User: The target is Bridging integrator 3 from Sauria: FKNPHRFSGVFPSLNMAVKRREQVLQDYKRLQSKVEKYEEKEKTGPILTKLHQAREELRPVKDDFEAKNKQLLEEMPKFYSSRTDYFKPSFESLIRAQ

The starting antibody Fv, with VH and VL each numbered sequentially, is: VH: EVQLVESGGGLVQPGGSLRLSCAASGFTLDVLDMHWVRQAPGKGLEWVASINAFIGRTYYADSVKGRFTISADTSKNTAYLQMNSLRAEDTAVYYCARESSPRPLAYWGQGTLVTVSS VL: DIQMTQSPSSLSASVGDRVTITCRASQSIINELAWYQQKPGKAPKLLIYSASSLQSGVPSRFSGSRSGTDFTLTISSLQPEDFATYYCQQDLARPLTFGQGTKVEIK

Predicted structure:
Amino acid sequence: FKNPHRFSGVFPSLNMAVKRREQVLQDYKRLQSKVEKYEEKEKTGPILTKLHQAREELRPVKDDFEAKNKQLLEEMPKFYSSRTDYFKPSFESLIRAQ
Amino acid sequence: EVQLVESGGGLVQPGGSLRLSCAASGFTLDVLDMHWVRQAPGKGLEWVASINAFIGRTYYADSVKGRFTISADTSKNTAYLQMNSLRAEDTAVYYCARESSPRPLAYWGQGTLVTVSS
Amino acid sequence: DIQMTQSPSSLSASVGDRVTITCRASQSIINELAWYQQKPGKAPKLLIYSASSLQSGVPSRFSGSRSGTDFTLTISSLQPEDFATYYCQQDLARPLTFGQGTKVEIK
């Protein structure tokens, strides 16, 4: 008979993944806005240089966000699968009520 | 696996309207740029519009400004291109494409044909 | 807008040949250039990004290089499956702009 409190202890990695994603998202918003500031200006040589620099600064943040988002999407099915097995009879009853 | 599936193309008269859809799977639509790119028969590629659904920013080619509207519905993981006041020169295969930084058009759908003809 | 001038418009080559395609930007785009391959009836496929970075799953016979505002796509040993049209595209500024394309035909 498995203890329900052990089930709640299994999700710290999911909570950490969500928190990491949110932290990267704030950096993304700031840097994307910087890119858009230069996109709104007339495209001179100096402005294109600044636009490139802003895109280069944004690139690793976008890459990290994509990686964190992929990790979260992969963890969500594992969480559901583990939870479904633990509460399988209740889940099956819910499906039949639909 | 990332997939993009366009739909909504067809035959329409000049001055008419169509709405194209780009259904996405394998990623969420809200944080990375989505694009529409078109190709007239026997011609090259032309960028049409872009959206960053997360910050709500859109961009349009001059040839479509005021007539086309790009949008996204994150709850359906779908991007749209509303095309109004269609002209014969809008006849093309319309592709949706998605960035994967730093790659602006990393993933492409199969395309949907729009024919504007009397 | 940043214009991309691509040459040649078409070329014919034999299997095993080294093929080069060039693309010139009307303004500096630093390294913000991508190359795409498109086969008849298919969507374009990304080959090269950031001027010289090879996309995952693309054969190593494809390479990209930059000299100032001039960019080159090279196919070191042309294969029968490389029959296609190739496009360059600048990714620095909106509007995104493509070269007019280069059709590669196998002799």

Reply: Every structure and binding effect discussed here is inferred by computation, not observed in an experiment.

User: The first design combines VH L32F, VH Y59L and VL N31A. VH Leu32 rests against the target's Lys62 and Glu66, VH Tyr59 against Glu39, and VL Asn31 grazes His52. What happens?

Reply: Predicted binding is far weaker, so the starting design remains the reference. The antibody docks differently: VH Phe32 only brushes the target's Glu57 and Val61, VL Ala31 brushes Gln71, and VH Leu59 has no lasting partner. No single mutation can be blamed.

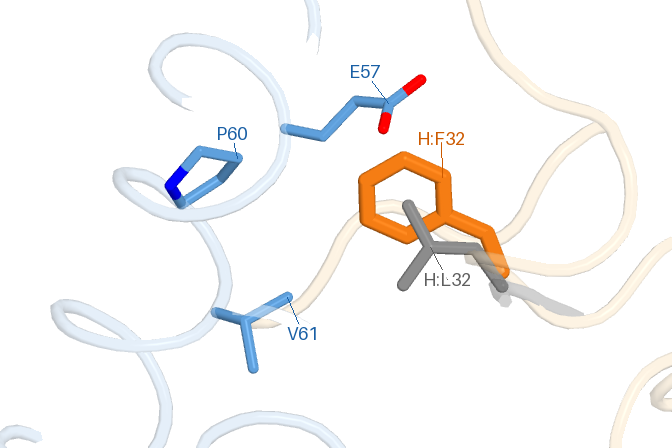
VH L32F near target Glu57, Pro60 and Val61 (blue), with the old side chain gray, the new one orange and the earlier binder overlaid on the new pose. Only one of the repeated predictions is pictured each time, with dashes for its possible hydrogen bonds; the description keeps to bonds found in a majority of the models.

User: What about VH F54V, VH S100T and VL I30L? VH Phe54 lies against target Tyr28 and Lys29, VH Ser100 hydrogen-bonds to Glu66, and VL Ile30 touches His52.

Reply: This design comes out behind in the prediction. It adopts another pose, with VL Leu30 on target Gln71 and Glu75, VH Val54 skimming Arg30 and VH Thr100 disengaged. Losing an aromatic face and a hydrogen bond may undermine the original arrangement.

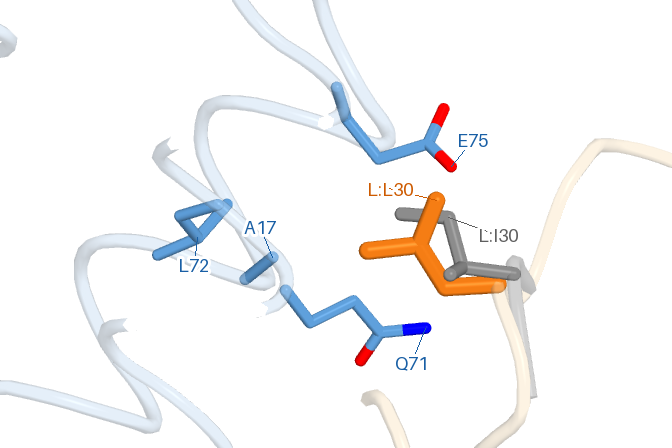
VL I30L with target Ala17, Gln71, Leu72 and Glu75, the earlier binder overlaid on the new pose.

User: And VL I30H alone, replacing that isoleucine beside target His52?

Reply: It is predicted to improve binding and becomes the reference. VL His30 still meets His52, and also touches and hydrogen-bonds to target Thr49. The ring probably helps by offering both a packing surface and a polar nitrogen, which isoleucine lacks. Nearby, VL Gln27 bonds to the backbone of target Lys43, while target Arg55 gains a salt bridge with VL Glu32 and loses its bond to the VL Leu92 backbone.

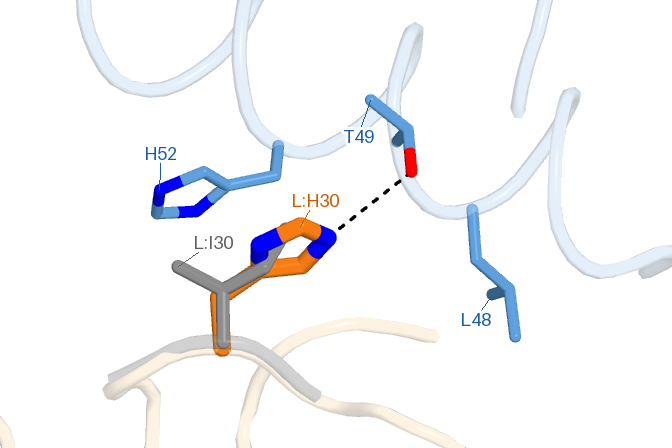
VL I30H with target Leu48, Thr49 and His52.

User: Next are VH L32F, I55F and Y59N. In the reference, VH Leu32 contacts target Lys62 and Glu66, VH Ile55 contacts Gln32, and VH Tyr59 lies on Glu36 and Glu39, hydrogen-bonding to the former.

Reply: Predicted affinity rises, and all three mutations join VL His30 in the new reference. VH Phe55 spreads across target Leu25, Tyr28 and Lys29, a helical patch whose nonpolar surfaces plausibly suit a ring. VH Phe32 rests on Glu66, and VH Asn59 has no steady partner. VH Asp33 gains a salt bridge to target Lys62 and VH Ser101 a hydrogen bond to Asp63, although hydrogen bonds to Tyr28 disappear. The credit belongs to the combination.

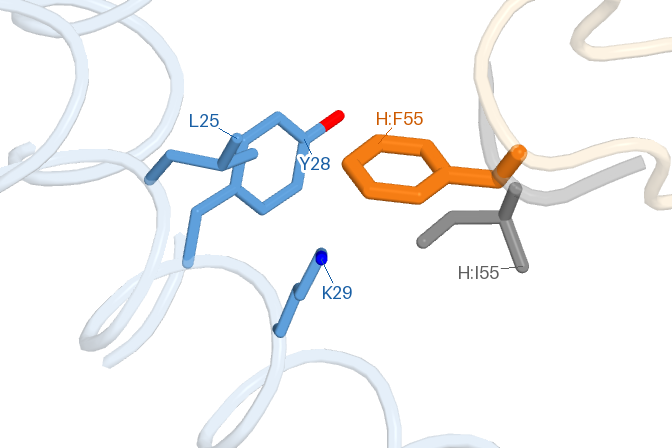
VH I55F with target Leu25, Tyr28 and Lys29, the earlier binder overlaid on the new pose.

User: How do VH F54I, VL D91Q and VL A93N fare? VH Phe54 now touches target Arg21, Leu25 and Phe65, VL Asp91 grazes Arg55, and VL Ala93 meets Lys43.

Reply: They are predicted to impair binding. The pose shifts, and VH Ile54 keeps only Phe65. VL Gln91 still just grazes Arg55, while VL Asn93 adds target Leu48 and Leu51. Those additions may not make up for the lost aromatic coverage.

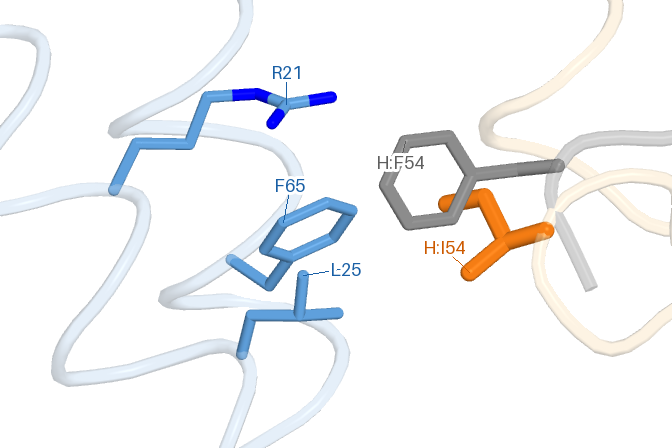
VH F54I with target Arg21, Leu25 and Phe65.

User: Consider VH R57Q, VL N31L and VL R94K. Both arginines form salt bridges with target Glu36. VH Arg57 also touches Gln32, VL Arg94 bonds through its backbone to Glu39, and VL Asn31 skims His52.

Reply: Predicted affinity falls steeply. The antibody sits differently, and none of the new residues holds a steady contact. Lysine preserves the charge but not arginine's broad hydrogen-bonding group, and glutamine is neutral, so a weakened hold on the acidic patch is a likely cause.

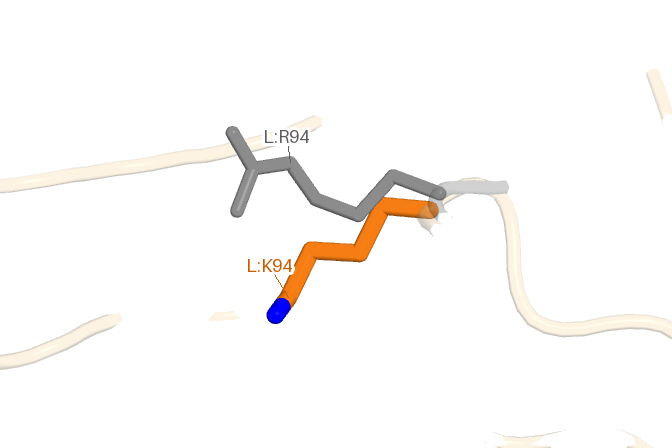
VL R94K, with the earlier binder overlaid on the new pose and no target residue near enough to draw.

User: What of VH T28I, F32Y and F55L? VH Thr28 touches target Leu73, VH Phe32 touches Glu66, and VH Phe55 covers Leu25, Tyr28 and Lys29.

Reply: Predicted binding is weaker. VH Ile28 and VH Tyr32 keep the same partners, but VH Leu55 reaches only Lys29 and Gln32. The retreat from Leu25 and Tyr28 may matter, though the VL Leu92 backbone also loses its bond to target Arg55, which is present in this reference.

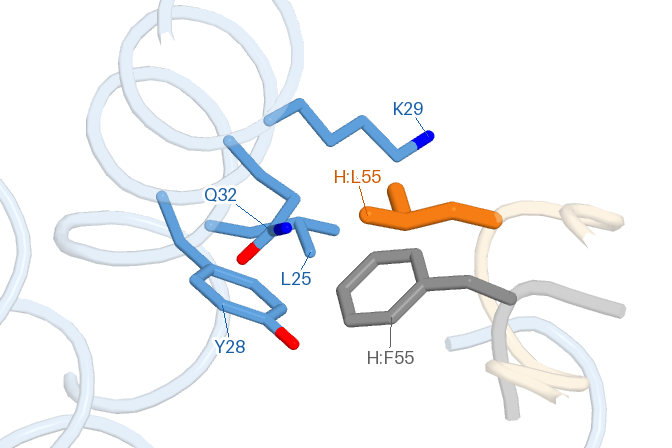
VH F55L with target Leu25, Tyr28, Lys29 and Gln32.

User: Another design has VH F32L, VL H30F and VL S52T. VH Phe32 sits on target Glu66, VL His30 engages Thr49 and His52, and VL Ser52 has no stable contact.

Reply: It comes out far behind in the prediction. In a different pose, VH Leu32 meets target Pro60 and Asp64, VL Phe30 meets Ser13, Leu14, Glu75 and Phe79, and VL Thr52 stays free. Phenylalanine cannot reproduce histidine's hydrogen bond and may favor a greasier site.

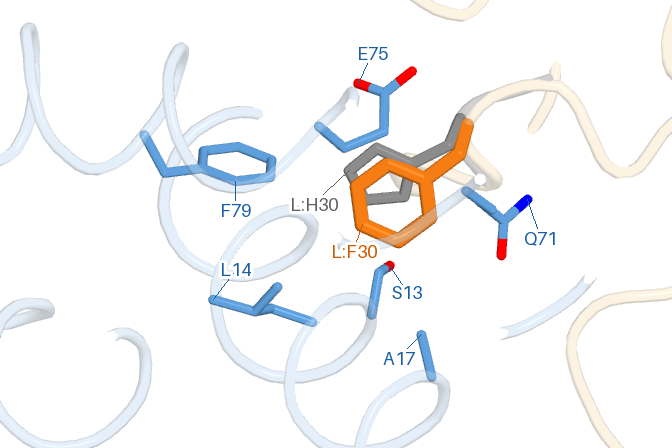
VL H30F with target Ser13, Leu14, Ala17, Gln71, Glu75 and Phe79, the earlier binder overlaid on the new pose.

User: VL Leu92 nestles against target Leu48, Leu51 and His52, its backbone bonded to Arg55. What does VL L92W do?

Reply: It is predicted to diminish binding greatly. No reliable pose emerges, so new contacts cannot be described. Tryptophan may simply be too bulky for the space leucine fills.

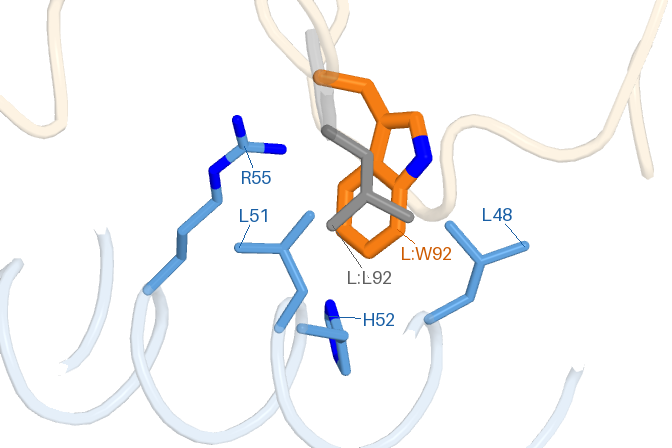
VL L92W with target Leu48, Leu51, His52 and Arg55.

User: And VH S101H, where the serine hydrogen-bonds to target Asp63?

Reply: Predicted affinity falls. VH His101 instead leans on target Arg59 and bonds to its backbone, while VH contacts with Leu25, Gln32 and Leu73 are lost or rearranged. The larger side chain may nudge the neighboring loops out of place.

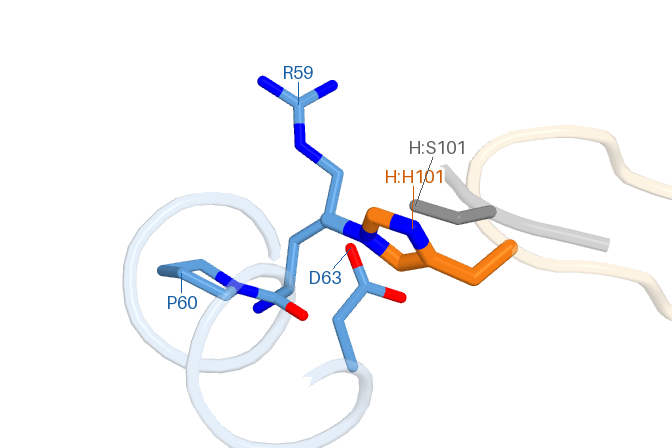
VH S101H with target Arg59, Pro60 and Asp63.

User: Now take VH T28S, VH F54Y and VL H30N. VH Thr28 contacts target Leu73, VH Phe54 contacts Arg21, Leu25 and Phe65, and VL His30 contacts Thr49 and His52.

Reply: Predicted binding is much weaker. VH Ser28 scarcely reaches target Asn69, VH Tyr54 hydrogen-bonds to Lys29, and VL Asn30 bonds to His52 but leaves Thr49. The VH Asp33 salt bridge also goes. The new polar bonds seem a poor trade for the lost packing.

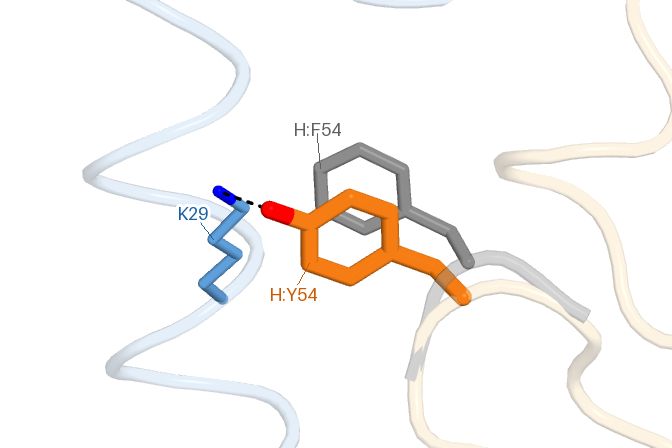
VH F54Y with target Lys29, the earlier binder overlaid on the new pose.

User: What about VL N31D? The asparagine only brushes target His52.

Reply: Predicted binding is essentially unchanged, and the reference stays. VL Asp31 lies near the like-charged target Glu56, apparently at little cost, perhaps because water screens this peripheral position.

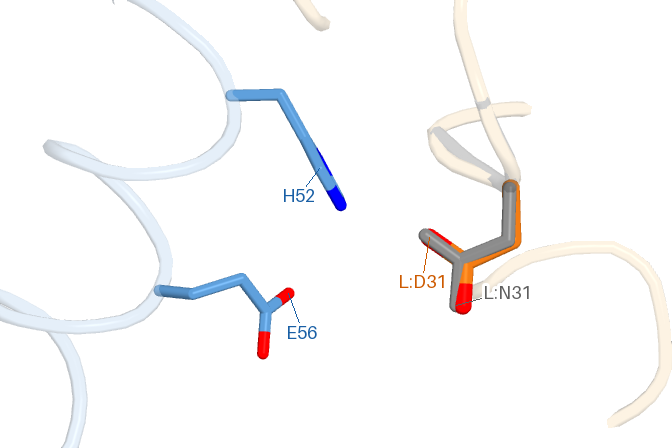
VL N31D with target His52 and Glu56.

User: How about VH R57H alone? The arginine lies along target Gln32 and pairs with Glu36.

Reply: This mutation is predicted to impair binding severely, and it yields no dependable pose. Histidine is shorter and mostly neutral, which suggests that this position needs arginine's reach and charge. That also fits the earlier design with glutamine here.

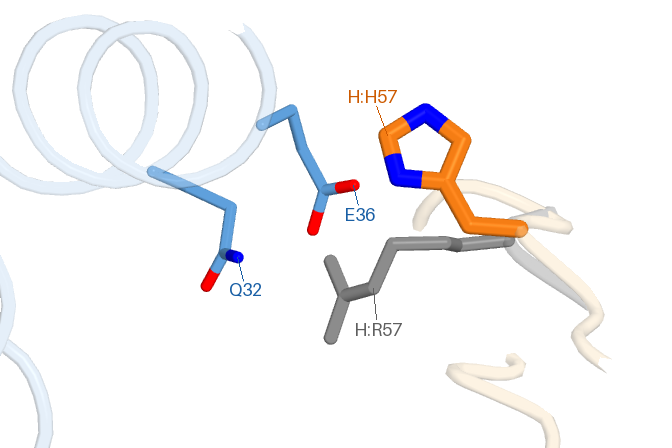
VH R57H with target Gln32 and Glu36, the variant overlaid on the earlier design's pose.

User: Next come VH D33A, VH R103S and VL H30Y. VH Asp33 pairs with target Lys62, VH Arg103 touches the like-charged Arg55, and VL His30 engages Thr49 and His52.

Reply: Predicted affinity falls sharply. VL Tyr30 preserves histidine's contacts, including the hydrogen bond, but VH Ala33 and VH Ser103 both disengage. The missing salt bridge is a plausible cause, though it is not isolated, and any relief of repulsion near Arg55 fails to compensate.

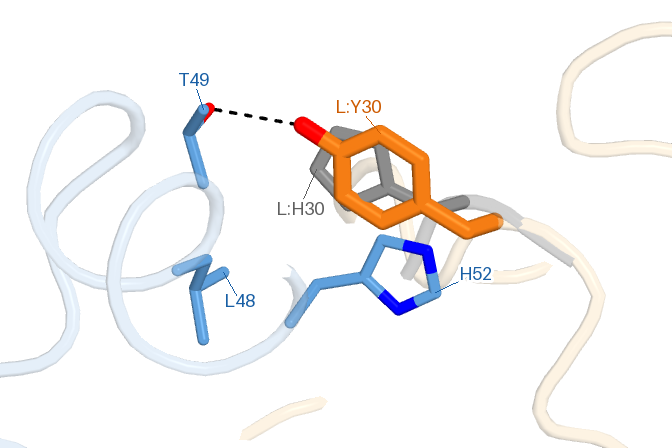
VL H30Y with target Leu48, Thr49 and His52.

User: What follows from VH F32H, VH P102V and VL L92N? VH Phe32 touches target Glu66, VH Pro102 touches Arg59, and VL Leu92 covers Leu48, Leu51 and His52.

Reply: The design comes out behind in the prediction. VH His32 adds a hydrogen bond to Glu66, and VH Val102 extends to target Arg55 and Leu58. However, VL Asn92 trades leucine's packing for a bond to the Leu48 backbone, and VH Arg57 loses its salt bridge. These losses probably outweigh the gains.

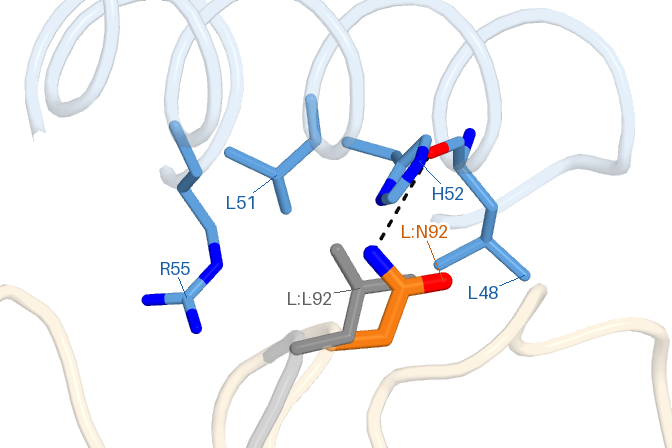
VL L92N with target Leu48, Leu51, His52 and Arg55.

User: And VL L92S alone, at that same patch of target Leu48, Leu51 and His52?

Reply: Predicted binding is far weaker. VL Ser92 keeps the backbone bond to target Arg55 but none of the packing, and VL Gln27 and VL His30 lose their hydrogen bonds. Together with the tryptophan result, this points to a need for a medium-sized hydrophobic side chain.

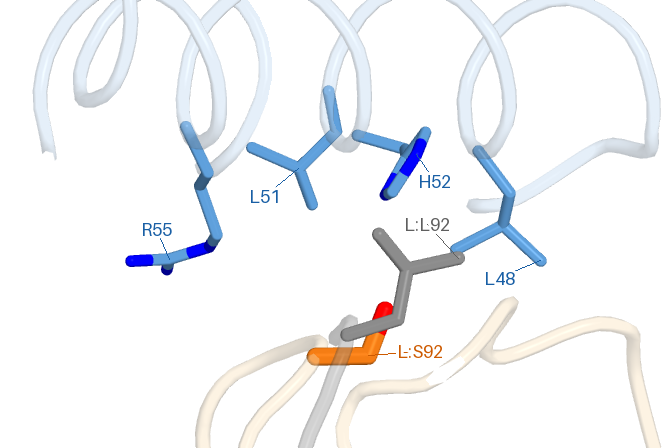
VL L92S with target Leu48, Leu51, His52 and Arg55.

User: Suppose the mutations are VH T28S, VH F55I and VL H30S. VH Thr28 meets target Leu73, VH Phe55 meets Leu25, Tyr28 and Lys29, and VL His30 meets Thr49 and His52.

Reply: They are predicted to diminish binding substantially. The pose shifts, with VH Ile55 moving to target Gln32 and Glu36, VH Ser28 grazing Asn69, and VL Ser30 retaining only His52. The smaller side chains seem unable to span the patches that the rings cover.

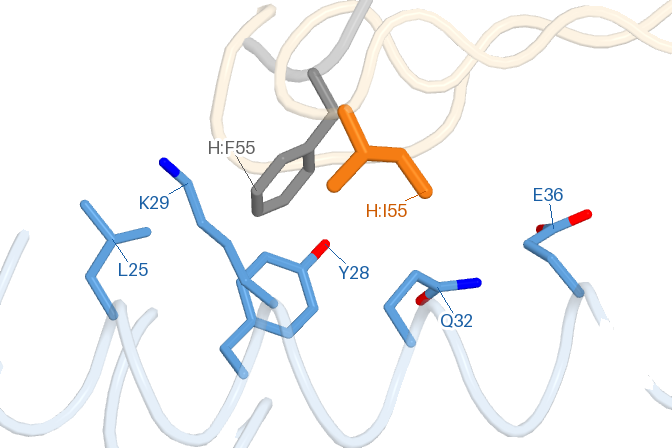
VH F55I with target Leu25, Tyr28, Lys29, Gln32 and Glu36.

User: What about VH P102F, VL L92T and VL R94S? VH Pro102 rests on target Arg59, VL Leu92 on Leu48, Leu51 and His52, and VL Arg94 engages Glu36 and Glu39.

Reply: Predicted affinity falls a long way. VH Phe102 stays on Arg59, but VL Thr92 keeps only its backbone bond to target Arg55, and VL Ser94 loses contact. Giving up hydrophobic packing and a salt bridge in the same loop is the likely problem.

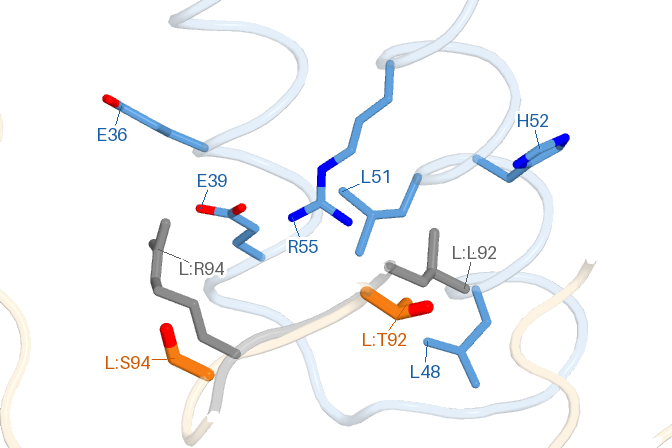
VL L92T and VL R94S with target Glu36, Glu39, Leu48, Leu51, His52 and Arg55.

User: Which design is best overall?

Reply: The one carrying VL I30H with VH L32F, I55F and Y59N. Its predicted binding is far stronger than the starting design's, and its interface is modelled with confidence.

Its sequence is: VH: EVQLVESGGGLVQPGGSLRLSCAASGFTLDVFDMHWVRQAPGKGLEWVASINAFFGRTNYADSVKGRFTISADTSKNTAYLQMNSLRAEDTAVYYCARESSPRPLAYWGQGTLVTVSS VL: DIQMTQSPSSLSASVGDRVTITCRASQSIHNELAWYQQKPGKAPKLLIYSASSLQSGVPSRFSGSRSGTDFTLTISSLQPEDFATYYCQQDLARPLTFGQGTKVEIK

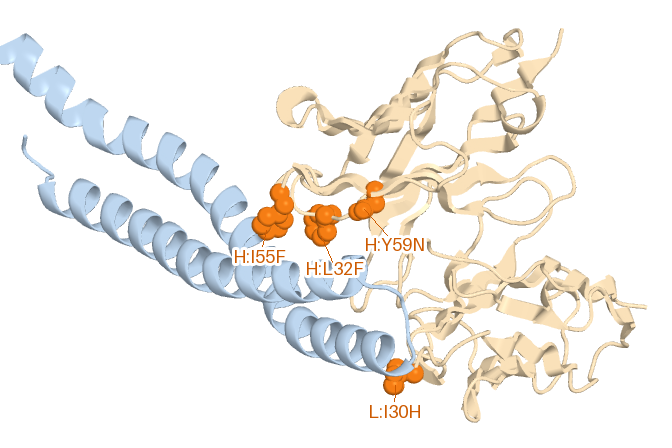
The whole final complex, with the target pale blue, the binder pale orange and the side chains that differ from the start shown as orange spheres.

User: What does this target want from a binder?

Reply: The predictions favor well-fitted packing supported by salt bridges. The clearest evidence, from single mutations, supports leucine at VL 92 against target Leu48, Leu51 and His52, a hydrogen-bonding histidine ring at VL 30 beside Thr49, arginine at VH 57 reaching Glu36, and a small serine at VH 101 beside Asp63.

Combined mutations suggest, less directly, phenylalanines at VH 54 and 55 over target Leu25, Tyr28 and Phe65, arginine at VL 94 by Glu36 and Glu39, and aspartate at VH 33 opposite Lys62. VH Phe32 and VH Asn59 belong to the best design, but their separate value is unknown, while VL 31 tolerates aspartate.

The predictions argue against bulky or polar replacements for VL Leu92, shrinking the rings at the interface, and removing the partners of target Glu36 and Lys62. They also caution against counting a new hydrogen bond as progress when it costs existing packing.